Scientist: The target is a Streptomyces carrier domain-containing protein, or one domain of it: MSMTYELIVGVLVEKFSVPPNRITPEAVLGDLDLDSLARLEFAETLRESLGAELADDEVVPSTTLAALAVLAEERTA

The starting nanobody is: QLQLVESGGGLVQPGGSLRLSCEASGFTFSLIAMYWYRQAPGKQRELVAFIWPDGTAHYADSVKGRFTISRDNAKNTVYLQMNSLRPEDTAIYYCAKLPSSEWSLRMYWGKGTPVTVSS

Co-folded model of the target and the binder:
Amino acid sequence: MSMTYELIVGVLVEKFSVPPNRITPEAVLGDLDLDSLARLEFAETLRESLGAELADDEVVPSTTLAALAVLAEERTA
Amino acid sequence: QLQLVESGGGLVQPGGSLRLSCEASGFTFSLIAMYWYRQAPGKQRELVAFIWPDGTAHYADSVKGRFTISRDNAKNTVYLQMNSLRPEDTAIYYCAKLPSSEWSLRMYWGKGTPVTVSS
């Protein structure tokens, strides 16, 4: 998996305490038990750590982690 | 008090090598992933490599096969071995850690160590 994906995993594990066994490329944000405030904090953390210009409506519960990684890469180019 | 101190940068010819070091203090280093970023003049800071506490490493495509990240948890130090250096590797290199689960949304950065690759 890409380095961007692995960083997303790092944020979920280290900052949001998501159990690693629930984190796969196919997992959606909505299944990781992040409430709406946590999802906003997650998006802000990704903006800081990746330099990615992610809009709030691009980080939604239906987004898979693999798709999020691709989107973040597109927003850092 | 949290501190990240990079060293090992310098001037090197294309094809040369440098080894960067980052000493960490003020947090439990052995539990935390560590990151190397770089920033060339006029460009955005970019992630170069990072390493999990267990030593598993990940690399940007632009440095894969040339750079090696490693850590020594006993010395609270992360390293970046840079081989086959190219002019486009010229940048200030920063050691970093992710914001904690506590109250910060900001990455913590060292002061950086400059690397210049030029003939």

Where do they meet?

Colleague: On a mostly helical target surface, where Met3, Leu7 and Val11 lie among charged residues such as Glu6, Glu14, Lys15 and Glu48. All structures and outcomes here are computed, not measured. Numbering is sequential along each chain, not an antibody scheme.

Scientist: In the binder, CDR2's Tyr59 grazes target Met3, and CDR3's Leu98 rests on target Gly10 and Val11. Is Y59R/L98R better, worse or equivalent?

Colleague: A worse binder by prediction, with no reliable pose. Burying arginine in a nonpolar patch may be costly, though either substitution could be responsible.

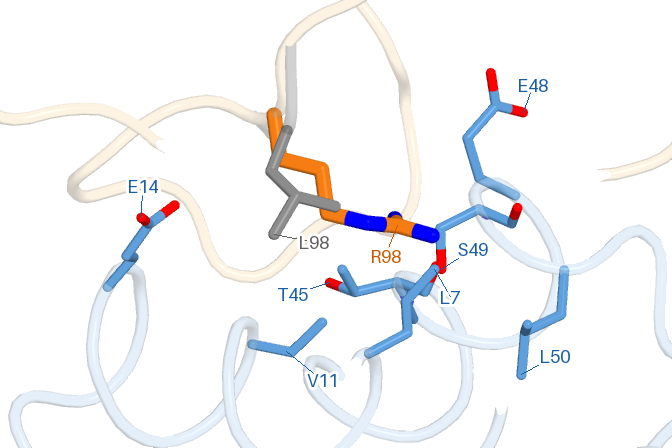
L98R overlaid on the earlier pose near target Leu7, Val11 and Glu14, with the old side chain gray, the new orange and target residues blue. Only one of the repeated predictions is pictured each time, with dashes for its possible hydrogen bonds; only those that persist from model to model count as bonds in the text.

Scientist: His58 contacts target Met3 and Glu6. Met107 lies against target Glu48 and Ser49, its backbone hydrogen-bonding to Glu48. Does H58R/M107L make the binder stickier in the model?

Colleague: No, it is predicted to be less sticky. Its placement is uncertain, so contacts cannot explain why.

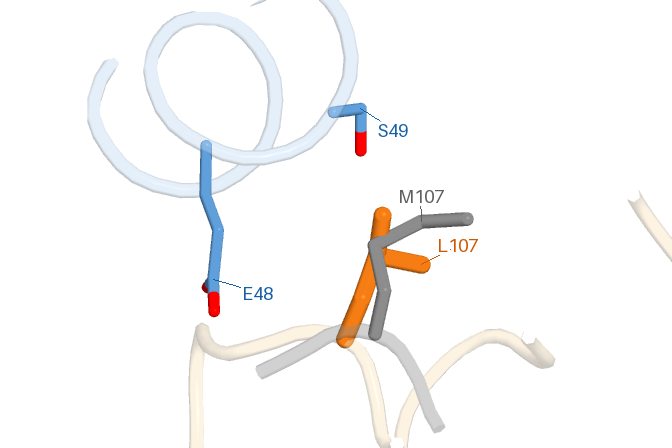
M107L beside target Glu48 and Ser49.

Scientist: Ile32, in CDR1, only brushes target Glu14. Should I32H be avoided?

Colleague: No, it greatly boosts predicted binding and becomes the incumbent, the design we build on. His32 hydrogen-bonds to Glu14, probably suiting that carboxylate better than a hydrocarbon does. Binder Leu98 also gains target Leu7, while CDR3 loses its backbone bonds to target Lys15 and its packing against Glu41.

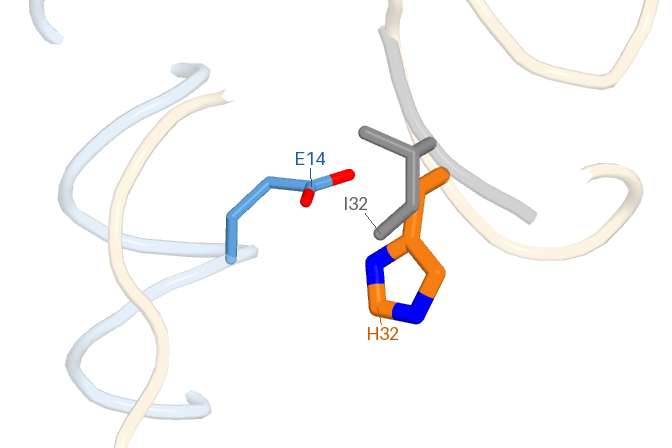
I32H beside target Glu14.

Scientist: His58 now rests on target Glu6, and Pro99 on target Lys15 and Thr45. Would one anticipate H58Y/P99G binding less well than the incumbent?

Colleague: Yes, weaker binding is predicted. Tyr58 keeps the Glu6 contact, but Gly99 hardly reaches Lys15. Binder Arg106 gains a salt bridge to target Glu41, apparently too little to offset losing the His32 hydrogen bond and some Leu98 packing.

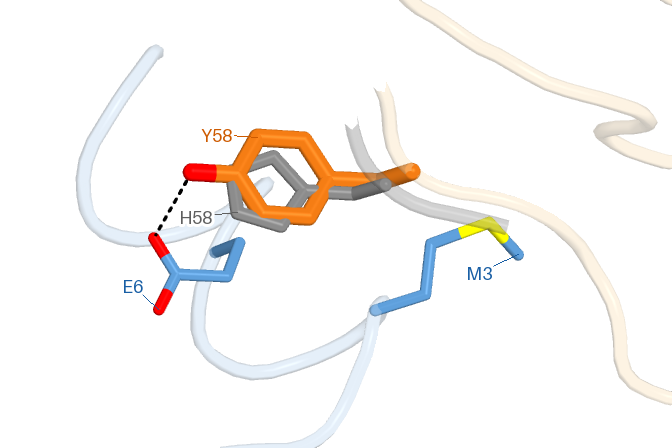
H58Y beside target Met3 and Glu6.

Scientist: Phe50 sits against target Met3, Glu6 and Leu7, while Ser101 skims target Lys15. How does F50Y/S101W rate?

Colleague: A far worse binder by prediction, without a dependable pose. The added hydroxyl may suit that packed spot poorly, or tryptophan may crowd CDR3.

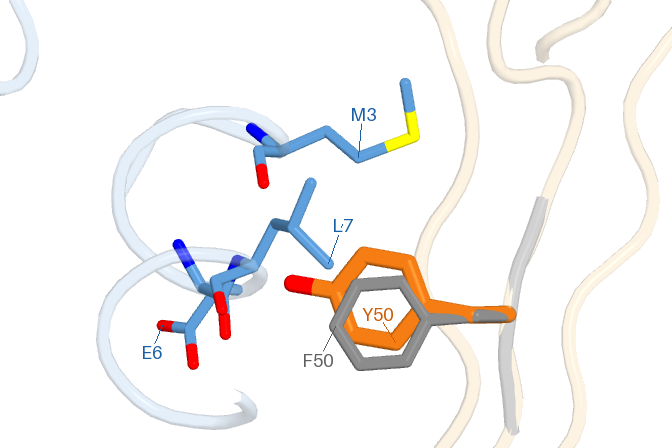
F50Y overlaid on the earlier pose near target Met3, Glu6 and Leu7.

Scientist: Tyr59 and Leu105 have only glancing contact with target Met3 and Lys15, respectively. Is Y59F/L105K predicted to be stickier?

Colleague: No, about equally sticky in the model, so the incumbent stays. Phe59 remains marginal, and Lys105 forms a salt bridge with target Glu41. Exposed charge pairs often gain little over contact with water, which may apply here.

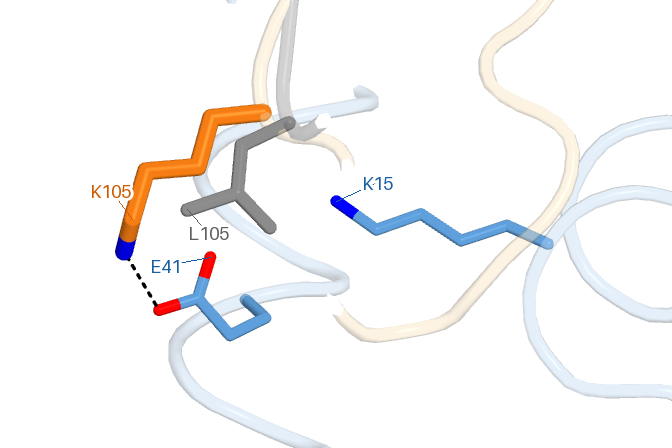
L105K beside target Lys15 and Glu41.

Scientist: In CDR2, Trp52 covers target Val9 and Gly10, and Thr56 has no lasting contact. Should W52Y/T56E be avoided?

Colleague: Yes, predicted binding drops sharply, although CDR3 regains some contacts. Tyr52 trades that packing for a hydrogen bond to target Glu6's backbone, and Glu56 brings a negative charge near the same glutamate. Repulsion is a plausible cause, though not isolated.

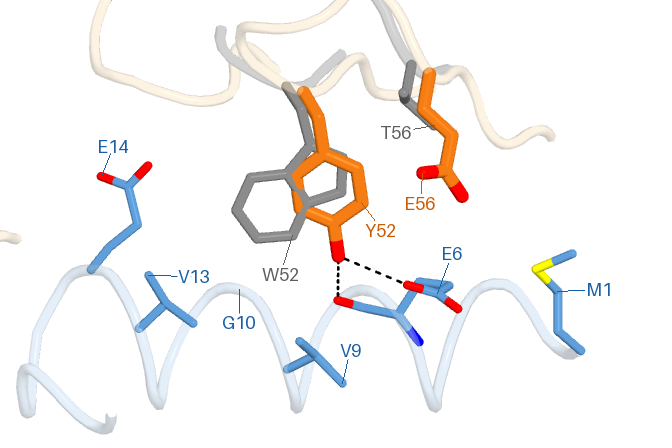
W52Y/T56E near target Glu6, Val9 and Gly10.

Scientist: Is weaker binding predicted for P99G alone, replacing the proline against target Lys15 and Thr45?

Colleague: Yes, much weaker binding is predicted, and no clear pose emerges. Glycine removes the side chain and probably makes CDR3 too flexible.

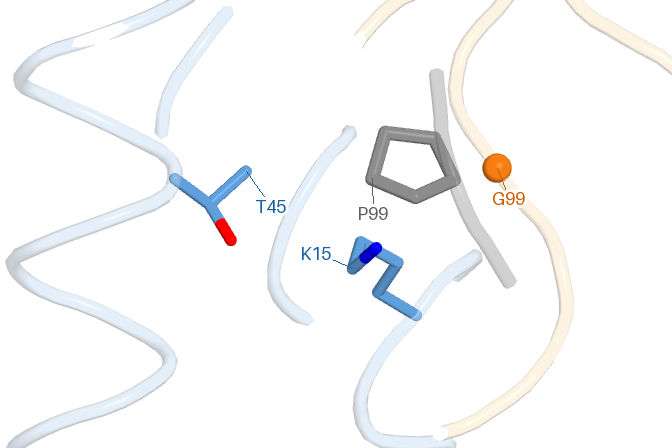
P99G beside target Lys15 and Thr45.

Scientist: Tyr59 grazes target Met3, and Leu98 nestles among target Leu7, Gly10 and Val11. Is Y59N/L98F better, worse or equivalent?

Colleague: Far worse in the prediction, with no settled placement. Like arginine, phenylalanine may fit leucine's space poorly, but both variants also alter Tyr59.

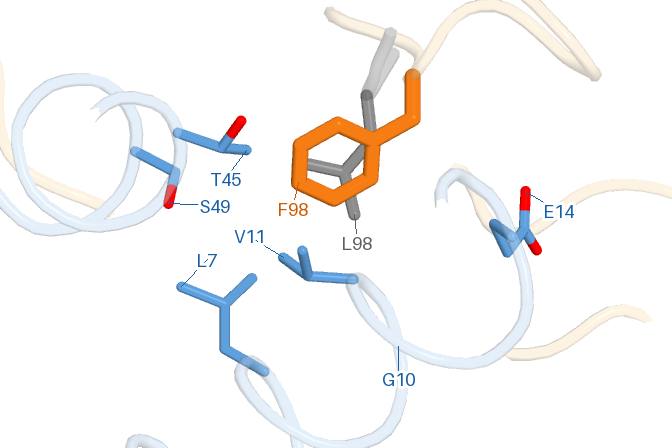
L98F near target Leu7, Gly10 and Val11.

Scientist: Met107 lies along target Glu48 and Ser49. Is M107K expected to make the binder stickier?

Colleague: No, it is computed to be far less sticky, and the pose is unresolved. Despite the nearby acid, this spot seems to prefer methionine's flexible, uncharged chain.

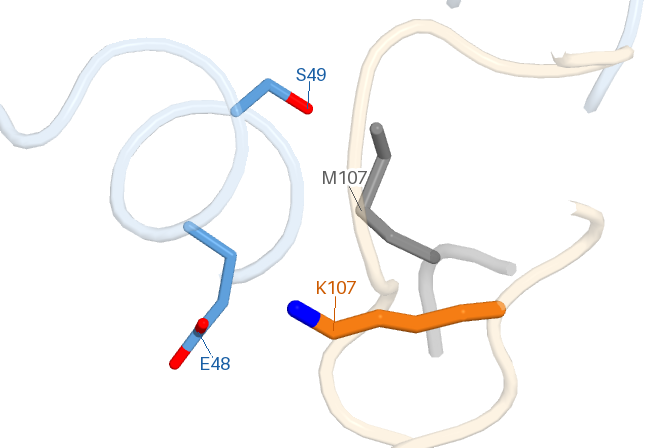
M107K beside target Glu48 and Ser49.

Scientist: His58 leans on target Glu6, and Arg106 scarcely meets target Glu48. Should H58F/R106G be avoided?

Colleague: No, it improves predicted binding, and both substitutions join I32H in the incumbent. Contacts at those positions change little. Binder Ser104 gains a backbone bond to target Lys15, and Leu105 meets target Glu41 and Glu44, while Leu47 and Leu98 lose some packing. Glycine may let CDR3 resettle, or phenylalanine may pack better.

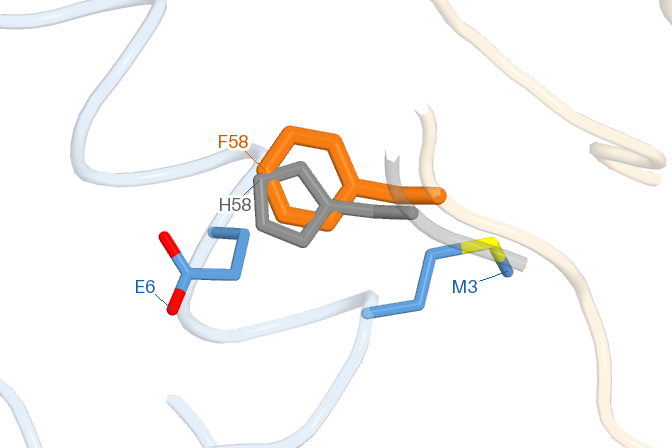
H58F beside target Met3 and Glu6.

Scientist: Tyr35 and Phe50 both touch target Leu7, with Phe50 also covering Met3 and Glu6. Would Y35R/F50L be expected to bind less well than the incumbent?

Colleague: Yes, its predicted binding is far weaker, with no trustworthy pose. Removing two rings and adding charge beside a hydrophobic patch probably spoils the fit.

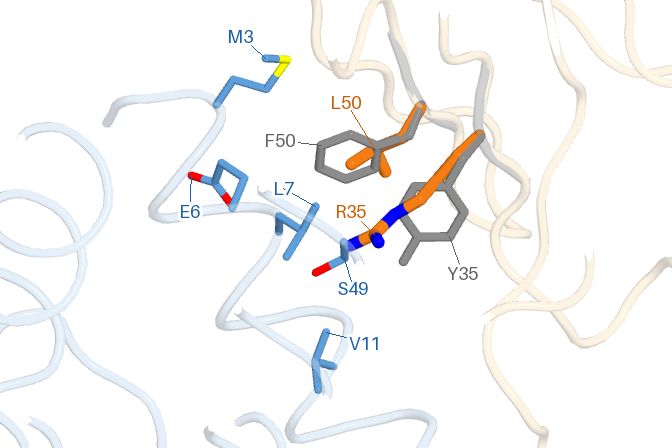
Y35R/F50L overlaid on the earlier pose near target Met3, Glu6 and Leu7.

Scientist: Trp52 now spans target Glu6, Val9 and Gly10, while Pro99 just brushes target Lys15. How does W52Y/P99N compare?

Colleague: Equivalent by prediction, so it is not kept. Tyr52 rests on Gly10 and hydrogen-bonds to the backbones of Glu6 and Gly10. Asn99 makes a backbone bond to Lys15 as binder Ser104 loses its own. Gains and losses seem to balance.

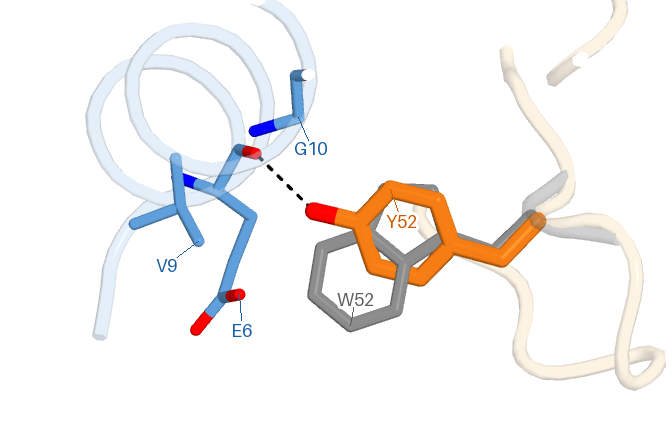
W52Y beside target Glu6, Val9 and Gly10.

Scientist: Tyr59 still skims target Met3, and Leu105 lies against target Glu41 and Glu44. Is Y59V/L105R computed to be stickier?

Colleague: No, less sticky in the model. Val59 stays peripheral, while Arg105 salt-bridges Glu41 and keeps the Glu44 contact. The contacts don't explain the decline.

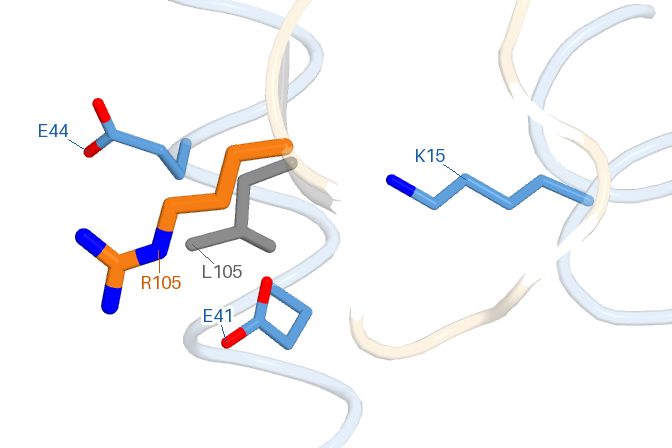
L105R near target Lys15, Glu41 and Glu44.

Scientist: In CDR1, Ala33's backbone hydrogen-bonds to target Glu14, and Tyr35 rests on target Leu7. Should A33Q/Y35L be avoided?

Colleague: No, it raises predicted binding and becomes the incumbent. Gln33 keeps that bond, and also lies against target Gly10 and hydrogen-bonds to its backbone. Leu35 hardly reaches Leu7, but binder Leu47 and Leu98 regain it, and Lys97 salt-bridges target Glu14. Together these may outweigh the contacts lost by binder Ser104 and Leu105.

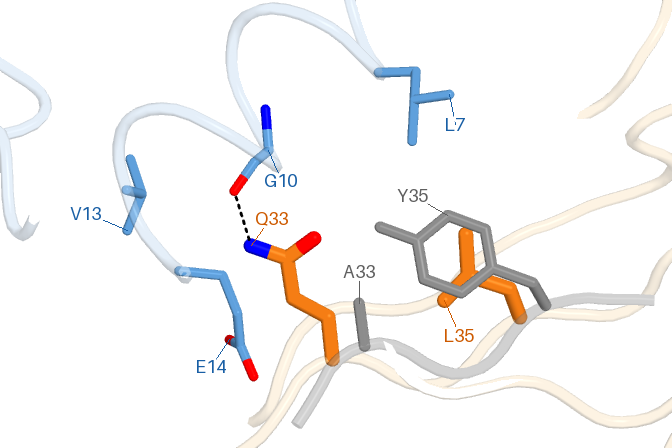
A33Q/Y35L near target Leu7, Gly10 and Glu14.

Scientist: Phe58 contacts target Glu6, and Ser104 now has no steady partner. Would one expect F58R/S104Y to bind less well?

Colleague: Yes, weaker binding is predicted. Arg58 touches target Met3 and salt-bridges Glu6, while Tyr104 stays unengaged, so the contacts offer no clear reason.

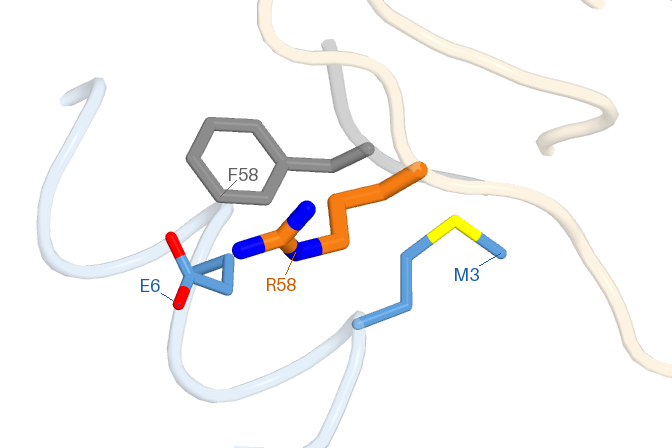
F58R beside target Met3 and Glu6.

Scientist: Trp52 rests on target Val9, and Phe58 on target Glu6. Is W52L/F58Y better, worse or equivalent?

Colleague: Equivalent as modelled, leaving the incumbent in place. Leu52 has no stable contact, while Tyr58 keeps the packing and adds a hydrogen bond to Glu6, perhaps compensating.

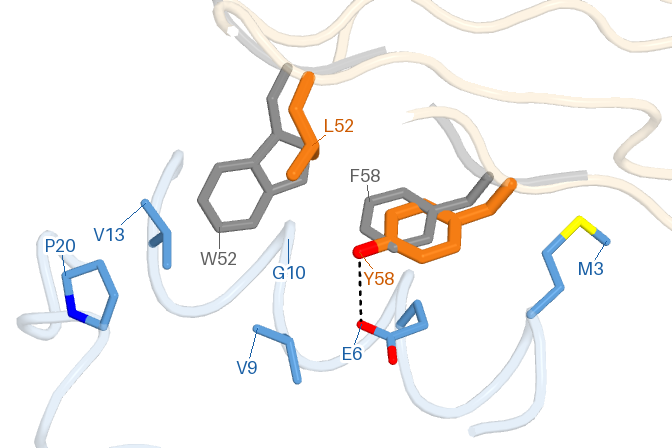
W52L/F58Y near target Met3, Glu6, Val9 and Gly10.

Scientist: Which design comes out best overall?

Colleague: The one carrying I32H/A33Q/Y35L/H58F/R106G, with a confidently modelled interface and far better predicted binding than the start: QLQLVESGGGLVQPGGSLRLSCEASGFTFSLHQMLWYRQAPGKQRELVAFIWPDGTAFYADSVKGRFTISRDNAKNTVYLQMNSLRPEDTAIYYCAKLPSSEWSLGMYWGKGTPVTVSS

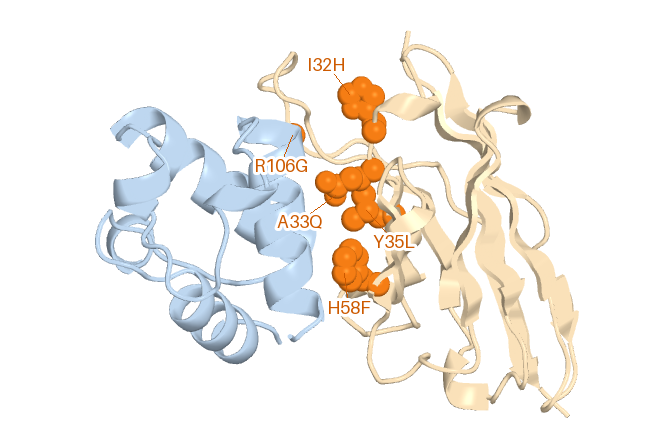
The final complex, with the target pale blue, the binder pale orange and side chains that differ from the start as orange spheres.

Scientist: So what does this target want from a binder?

Colleague: The predictions favor polar partners around target Glu14: histidine at binder position 32, the only gain traced to a single substitution, supported by Lys97 and the backbone of Gln33. Beside these, they favor hydrophobic cover for target Met3, Leu7 and Val11 from binder Leu47, Phe50 and Leu98. Binder Tyr37, Met107 and Trp109 hold the patch at target Glu48 and Ser49. An uncharged aromatic suits position 58, while position 52 tolerates tyrosine or leucine in some pairings.

They argue most directly against glycine at 99 and lysine at 107. Paired substitutions also caution against replacing Phe50, enlarging Leu98 or placing an acid near target Glu6. An extra salt bridge is not enough by itself: no variant with arginine or lysine at binder position 58 or 105 improves predicted binding.